Single-residue edits to a minibinder against an organic solvent tolerance-like domain protein

The target is an organic solvent tolerance-like N-terminal domain-containing protein from Oxalobacteraceae.

Target sequence: MRFLLAALALTLPMLASAERADRFQKTVISYDGDMHYDTVKGVSKFSDHVEASKGSLLISSDYLTAAQSPEGDYLYTVTSLKDNVAKFKQKQDSANDKWVNGEGKSIAYREKDDLLTIDDNAKVRIIENGNVTGEATGAKITYDAKTEQIVVKSASDTTGSGKKVRSMLILMPKPAPLKK

Starting binder sequence: SKRIERMREAAAKAKGLKSVEDAFSFLVKKANEIVNAEDEDEGEPTEEELEELIDILNDGVADLWLELNQ

Predicted starting complex, target first:
């Protein structure tokens, strides 16, 4: 009897904390170029030094497209095809000062799923207390911000030359606490 | 316009995909192939061509996503 009540109490707080706060926050988009809105599709387009913030999520690129579903949630697609890269950073809920930084040619953010997909030439870093503790690279990376899971996908050939793009994971030992 | 035609063909093929993530990856790959094609005796893409390629890419992803979320 007492063990069942204790188990129930432990499960309720975990269920209440399953939602990620950033995906429910308002989105603020700043840009230096133009904005176009297709009222038929419900698609907005932004150009030139585009920055989008949504809670702790910050996305930057040369171009951003926002498409709104019939349910009201958004897909954001950001692309940089020149010497620039599309970037994101977001704070993780699981720790006090833990961030995910990502970059690549393009990033898609699915608001409803709190899911980021980076393609091509993808790189993701985990930063804890200002230190890089892990880095993953590959052709494509997905980051599920709800579960804090990173998946690195391979591609057989992105250049057409027969060369393979290899994935890499770098794990850093945590640094010794700094003396003050 | 040859680059744009190839990108529009890629966007048409992407409409047959069943996953937004697959369409995104496919269109990014095709845009990179078109920009970096060595078998064409054309110079680098113009800024206008690069904007149109990005627009077709992003629209292709958005269109499939909107269709799958009906």
């Amino acid at each position: 009897m007492r063990f069942l009540l204790a188990a129930l109490a432990l499960t309720l707080p975990m269920l209440a904390s399953a939602e990620r706060a950033d995906r429910f926050q308002k989105t603020v988009i700043s840009y230096d170029g133009d904005m176009h809105y297709d009222t038929v599709k419900g698609v907005s387009k932004f150009s030139d030094h585009v920055e989008a913030s949504k809670g702790s999520l910050l996305i930057s690129s040369d171009y951003l497209t926002a498409a709104q579903s019939p349910e009201g949630d958004y897909l954001y697609t950001v692309t940089s095809l020149k010497d620039n890269v599309a970037k994101f950073k977001q704070k993780q809920d699981s720790a006090n000062d833990k961030w995910v930084n990502g970059e690549g040619k393009s990033i898609a953010y699915r608001e409803k799923d709190d899911l980021l997909t980076i393609d091509d030439n993808a790189k993701v870093r985990i930063i804890e207390n200002g230190n890089v503790t892990g880095e993953a690279t590959g052709a494509k990376i997905t980051y599920d911000a709800k579960t804090e899971q990173i998946v690195v996908k391979s591609a057989s050939d992105t250049t057409g030359s027969g060369k393979k793009v290899r994935s890499m994971l770098i794990l850093m030992p945590k640094p010794a606490p700094l003396k003050k | 316009s040859k680059r744009i035609e190839r990108m529009r063909e890629a966007a048409a093929k992407a409409k047959g995909l069943k996953s937004v993530e697959d369409a995104f990856s496919f269109l990014v790959k095709k845009a990179n192939e078109i920009v970096n094609a060595e078998d064409e005796d054309e110079g680098e893409p113009t800024e206008e061509e690069l904007e149109e390629l990005i627009d077709i890419l992003n629209d292709g992803v958005a269109d499939l996503w909107l269709e799958l979320n009906q």

All structures and binding outcomes described here are computed predictions rather than measurements.

The first variant carries Val28→Lys, in helix 2 of the starting binder, which serves as the initial reference. The valine packs against target Asp120. Predicted binding is reduced. The lysine forms a salt bridge with Asp120, hydrogen-bonds to the target's Ser80 backbone and lies against Leu81 and Lys105, while binder Phe24 loses touch with target Thr117 and Asp119. The new bonds may not repay the cost of fitting a longer side chain here.

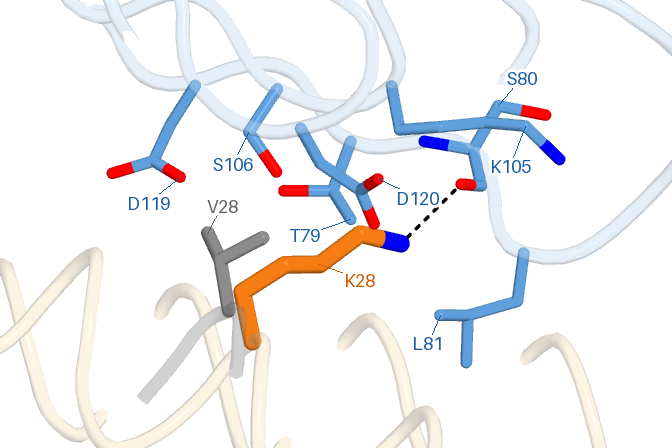
Val28→Lys near target Ser80, Leu81, Lys105 and Asp120, with the old side chain in gray, the new one in orange and target residues in blue. Throughout, dashed lines are the polar contacts of just the one model drawn; the text counts only contacts that most of the models share.

Trp65→Tyr, in helix 3, replaces an indole that rests on target Ala67, Gln68, Ser69, Tyr74 and Leu75. The predicted effect is positive, and this variant becomes the reference. Tyrosine keeps that packing, apart from Gln68, and adds a hydrogen bond to the target's Asp73 backbone. Its ring probably covers the patch well enough while placing a hydroxyl within reach of the main chain.

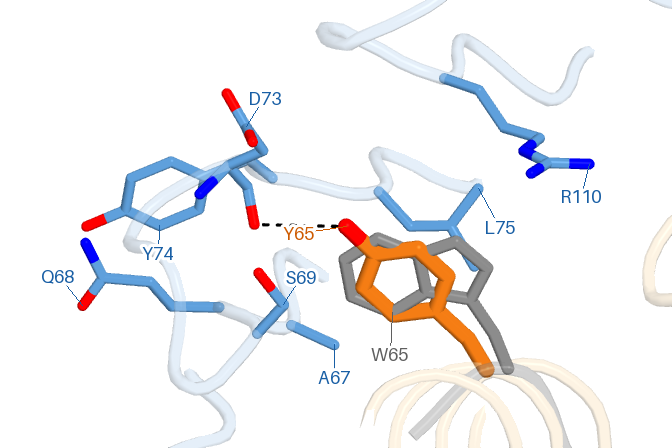
Trp65→Tyr with target Ala67, Gln68, Ser69, Asp73, Tyr74 and Leu75.

Binder Asn32, in helix 2, hydrogen-bonds to target Asp120. The edit Asn32→Tyr is predicted to be neutral and is not kept. The tyrosine instead bonds to the target's Leu81 backbone and packs against Leu81 and Lys105, apparently exchanging one set of contacts for another of similar value.

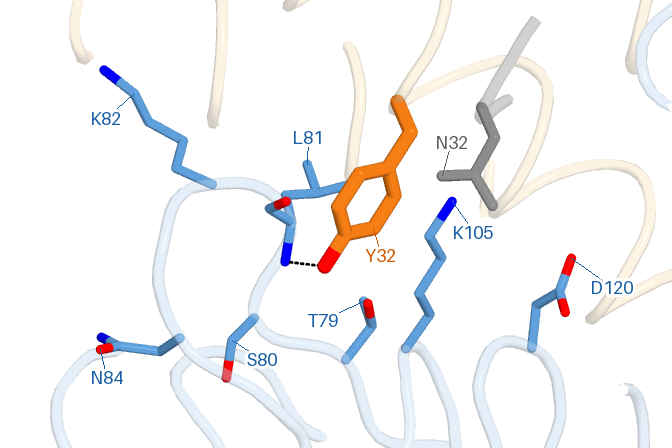
Asn32→Tyr with target Leu81, Lys105 and Asp120.

Tyr65→Asn removes the ring that covers target Ala67, Ser69, Tyr74 and Leu75 and bonds to the Asp73 backbone. This is computed to be unfavorable, so tyrosine stays. Asparagine keeps only the Leu75 contact, although it finds a hydrogen bond to target Arg110, and the binder shifts on the target. A short polar side chain seems unable to replace the ring's packing or reach.

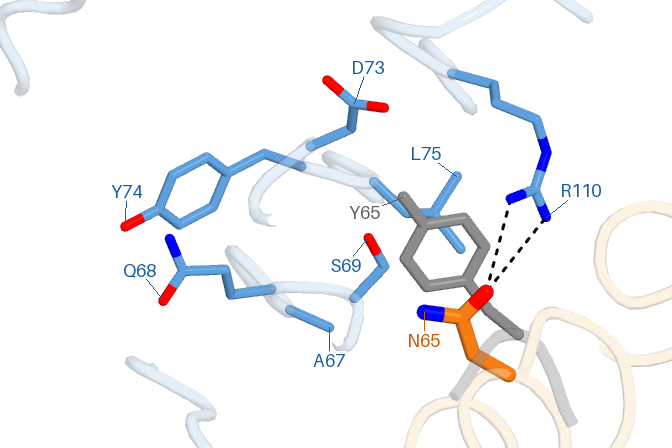
Tyr65→Asn with target Ala67, Ser69, Asp73, Tyr74, Leu75 and Arg110.

The neighboring binder residue, Leu66, touches target Ala67. With Leu66→Tyr, predicted binding is essentially unchanged, and the reference stands. The ring rests on Pro70, in a target loop, in place of Ala67, which suggests that this position has room for bulk but gains little from it.

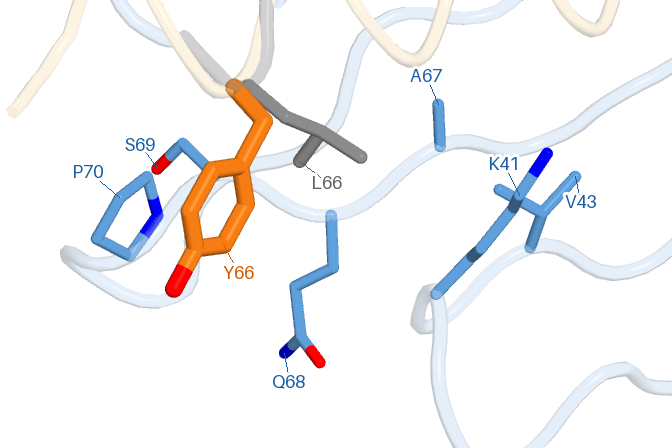
Leu66→Tyr with target Ala67, Ser69 and Pro70.

Gly60→Ala adds a methyl group to a helix 3 residue that has no persistent contact with the target. The edit is predicted to be beneficial and joins Tyr65 in the reference. Alanine makes no persistent contact either, but it favors helical structure more than glycine does and may steady the helix that carries much of the interface. Contacts also rearrange along helix 2: binder Asp22 pairs with target Lys140, and binder Phe24 gains target Val78 while leaving Ile107, Ala108 and Thr117.

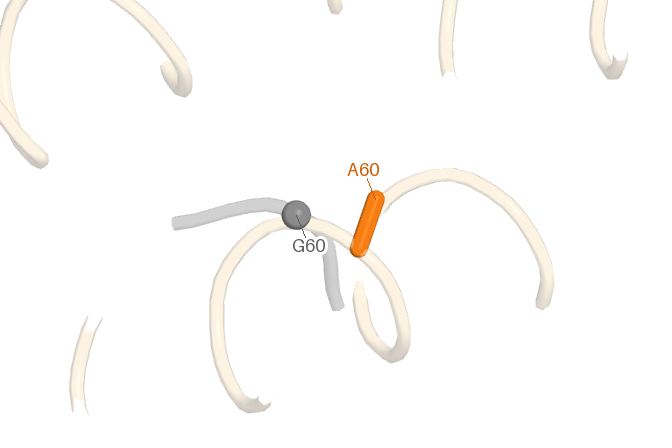
Gly60→Ala, with no target residue close enough to be drawn.

In this reference, binder Val28 sits against target Thr79, Lys105 and Ser106. Val28→Ile has a negative predicted effect and is discarded. Isoleucine packs against Ser106 and Asp119, and the salt bridge from binder Asp22 to target Lys140 disappears. As with lysine, a side chain larger than valine may disturb how helix 2 is seated.

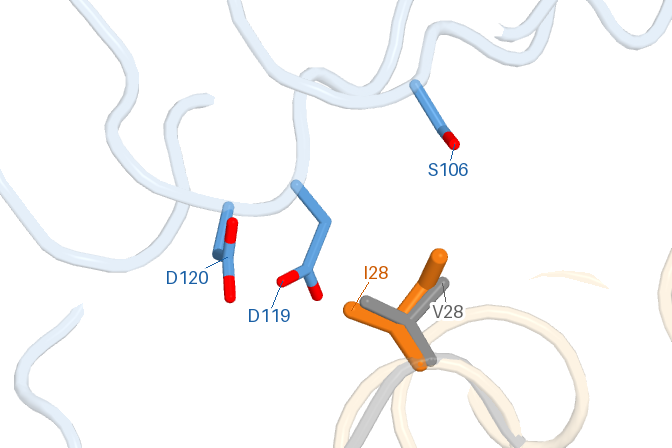
Val28→Ile near target Ser106, Asp119 and Asp120, with the old binder laid onto the new pose.

Tyr65→Met puts a flexible nonpolar chain in place of the ring, which at this stage touches target Ala67, Ser69 and Leu75 and bonds to the Asp73 backbone. Predicted binding is reduced, and Tyr65 is retained. Methionine reaches Ala67 and Leu75 but loses Ser69 and the hydrogen bond. Tryptophan, asparagine and methionine all lack that bond, which supports the inference that tyrosine's advantage lies in combining packing with a well-placed hydroxyl.

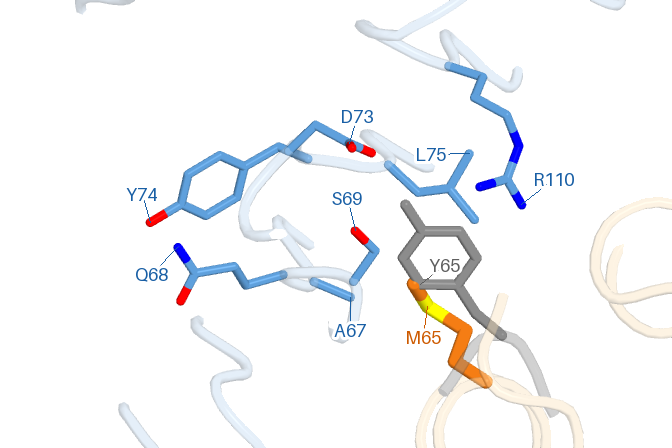
Tyr65→Met with target Ala67, Ser69, Asp73 and Leu75.

Asn36→Asp introduces a negative charge at a helix 2 position with no lasting target contact. The predicted effect is negligible, and the edit is left out. Aspartate also finds no regular partner, so target Lys82, though nearby, is presumably not placed for a stable salt bridge.

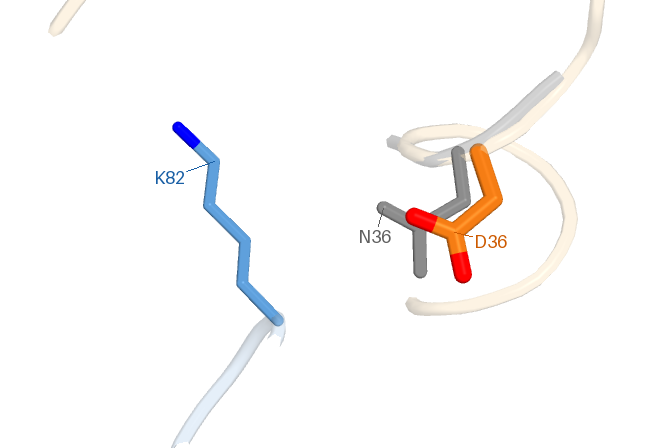
Asn36→Asp with target Lys82.

Binder Val61, in helix 3, only grazes target Leu75 and Thr77. Val61→Tyr is predicted to be strongly deleterious and is rejected. The ring packs against Leu75 and Ala108, but the binder moves, and the contacts from its Val20, Glu21 and Asp22 to target Leu75, Thr117 and Lys140, respectively, are lost. The space beside the valine is probably too small for a ring, which would then push the binder out of position.

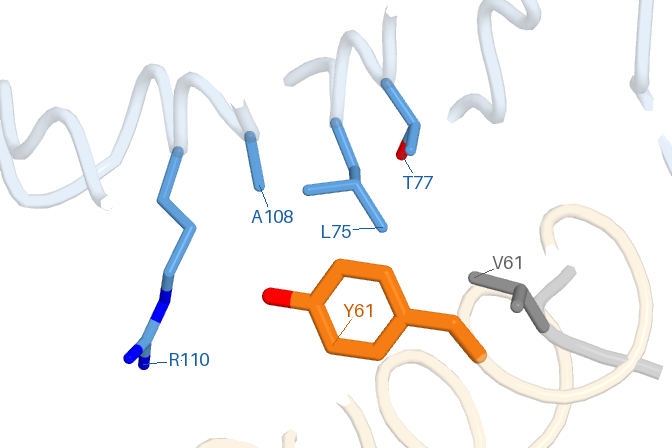
Val61→Tyr with target Leu75, Thr77, Ala108 and Arg110.

Glu21→Trp alters a helix 2 residue that forms a salt bridge with target Arg110 and packs against Thr117. Predicted binding is greatly reduced, so glutamate remains. The indole spreads over target Ala108, Arg110, Leu115 and Thr117, but it cannot supply the arginine with a countercharge, and binder Asp22 also parts from target Lys140. The broader packing appears to be a poor substitute for charge pairing.

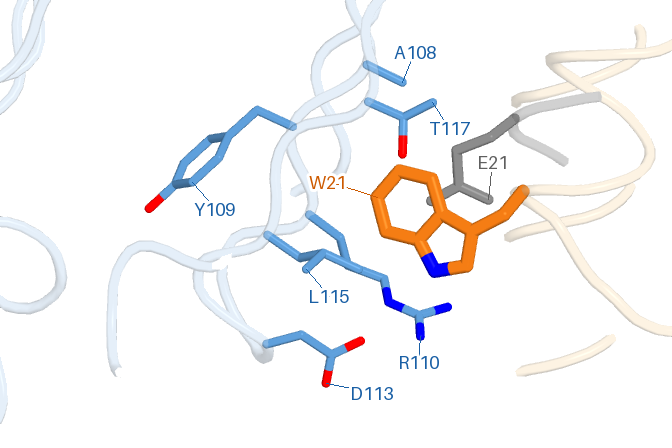
Glu21→Trp with target Ala108, Arg110, Leu115 and Thr117.

Glu21→His replaces the same partner of target Arg110 and Thr117 with a smaller, polar ring. This is computed to be highly unfavorable, and the reference is unaltered. Histidine touches the same target residues as tryptophan and adds a hydrogen bond to Thr117. Both rings give up the Arg110 salt bridge despite their different size and polarity, which points to the missing carboxylate as the likely cause.

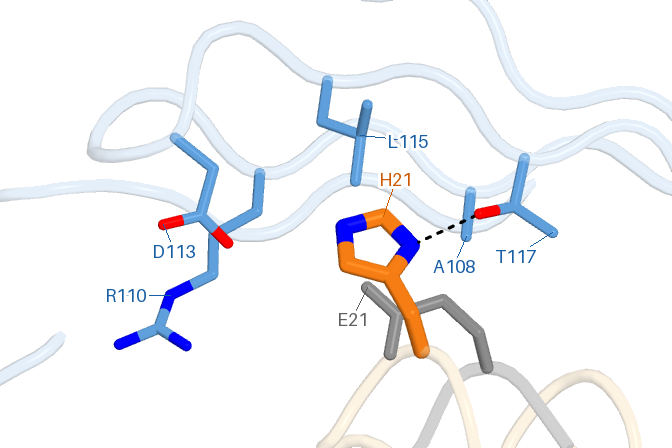
Glu21→His with target Ala108, Arg110, Leu115 and Thr117.

Binder Phe24, in helix 2, lies against target Thr77, Val78 and Ser106. With Phe24→Lys, predicted binding is improved, and the edit enters the reference alongside Tyr65 and Ala60. The lysine runs past target Ala108, hydrogen-bonds to the backbones of Ser106 and Thr117, and forms a salt bridge with Asp119. Nearby, binder Ser25 gains a hydrogen bond to target Lys140, and binder Val28 settles against Asp119 and Asp120. Backbone carbonyls and a carboxylate likely suit an ammonium group better than a phenyl ring, whose contacts here vary from one variant to the next.

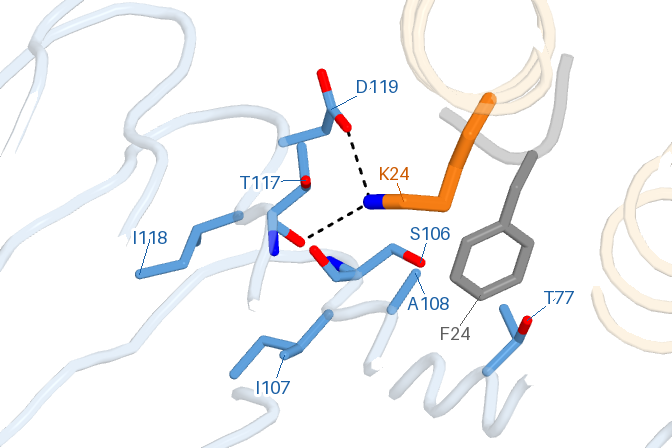
Phe24→Lys with target Thr77, Ser106, Ala108, Thr117 and Asp119.

Asn32→Gln lengthens the amide that hydrogen-bonds to target Asp120. The edit is predicted to be neutral and is not adopted. Glutamine gives up that bond and leans on target Lys105. Together with the earlier tyrosine, this suggests that the Asp120 bond is replaceable.

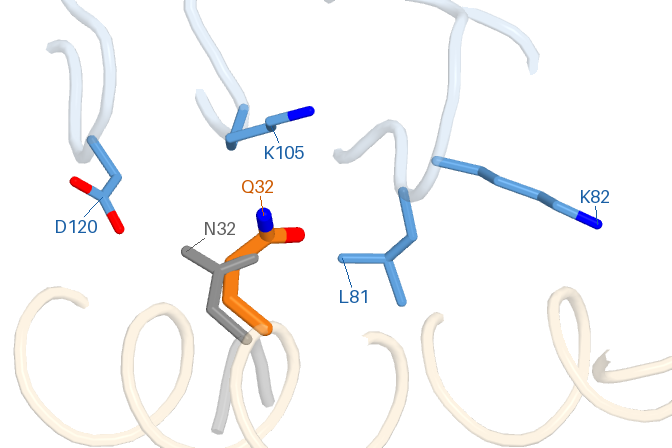
Asn32→Gln with target Lys105 and Asp120.

In helix 3, Asp59→Glu extends an acid that pairs with target Lys45. Predicted binding stays about the same, and aspartate is kept. Glutamate reaches Lys41 as well as Lys45. The added salt bridge may be worth little because binder Asp63 already pairs with Lys41.

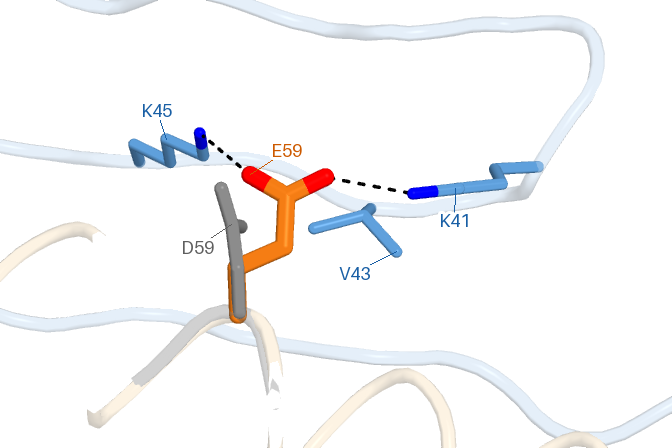
Asp59→Glu with target Lys41, Val43 and Lys45.

Phe26→Asn makes a helix 2 residue smaller and polar, at a position with no sustained target contact. The predicted effect is neutral, leaving the reference as it is. Asparagine likewise stays clear of the target, consistent with a position outside the interface.

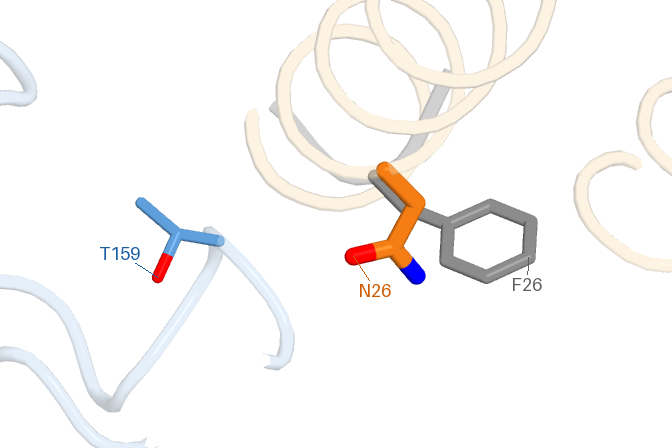
Phe26→Asn with target Thr159.

The best design overall carries Trp65→Tyr, Gly60→Ala and Phe24→Lys. Its predicted binding is greatly improved over the starting binder, and its interface is modelled with confidence.

Final binder sequence: SKRIERMREAAAKAKGLKSVEDAKSFLVKKANEIVNAEDEDEGEPTEEELEELIDILNDAVADLYLELNQ

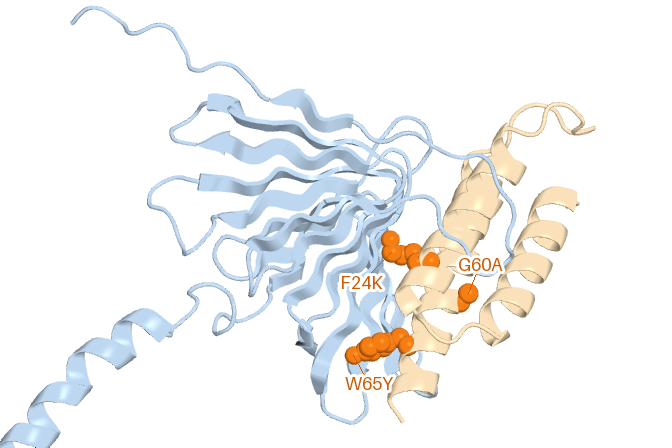
The final complex, with the target in pale blue, the binder in pale orange and the side chains that differ from the start as orange spheres.

Against this target, the predictions favor a binder that matches the charges and backbone groups along its strands. On helix 2, they favor an acid at position 21 facing target Arg110, a lysine at 24 reaching Asp119 and the Ser106 and Thr117 backbones, and a compact valine at 28. On helix 3, they favor tyrosine at 65, lying on target Ala67 and Leu75 and bonding to the Asp73 backbone, with alanine over glycine at 60 and a small side chain at 61. Either acid serves at 59, opposite target Lys45.

The modelled interface also rests on binder Ile54 against target Tyr63, Thr79 and Leu81, on binder Asn58 bonding to target Thr65, Thr77 and Thr79, and on binder Asp22, Asp55 and Asp63 pairing with target Lys140, Lys45 and Lys41, although these positions are not varied. Binder positions 26, 32, 36 and 66 tolerate the edits tried. The predictions argue most strongly against trading Glu21 for a ring or placing a ring at 61, and also against enlarging Val28 or giving up Tyr65, even when the replacement brings new contacts.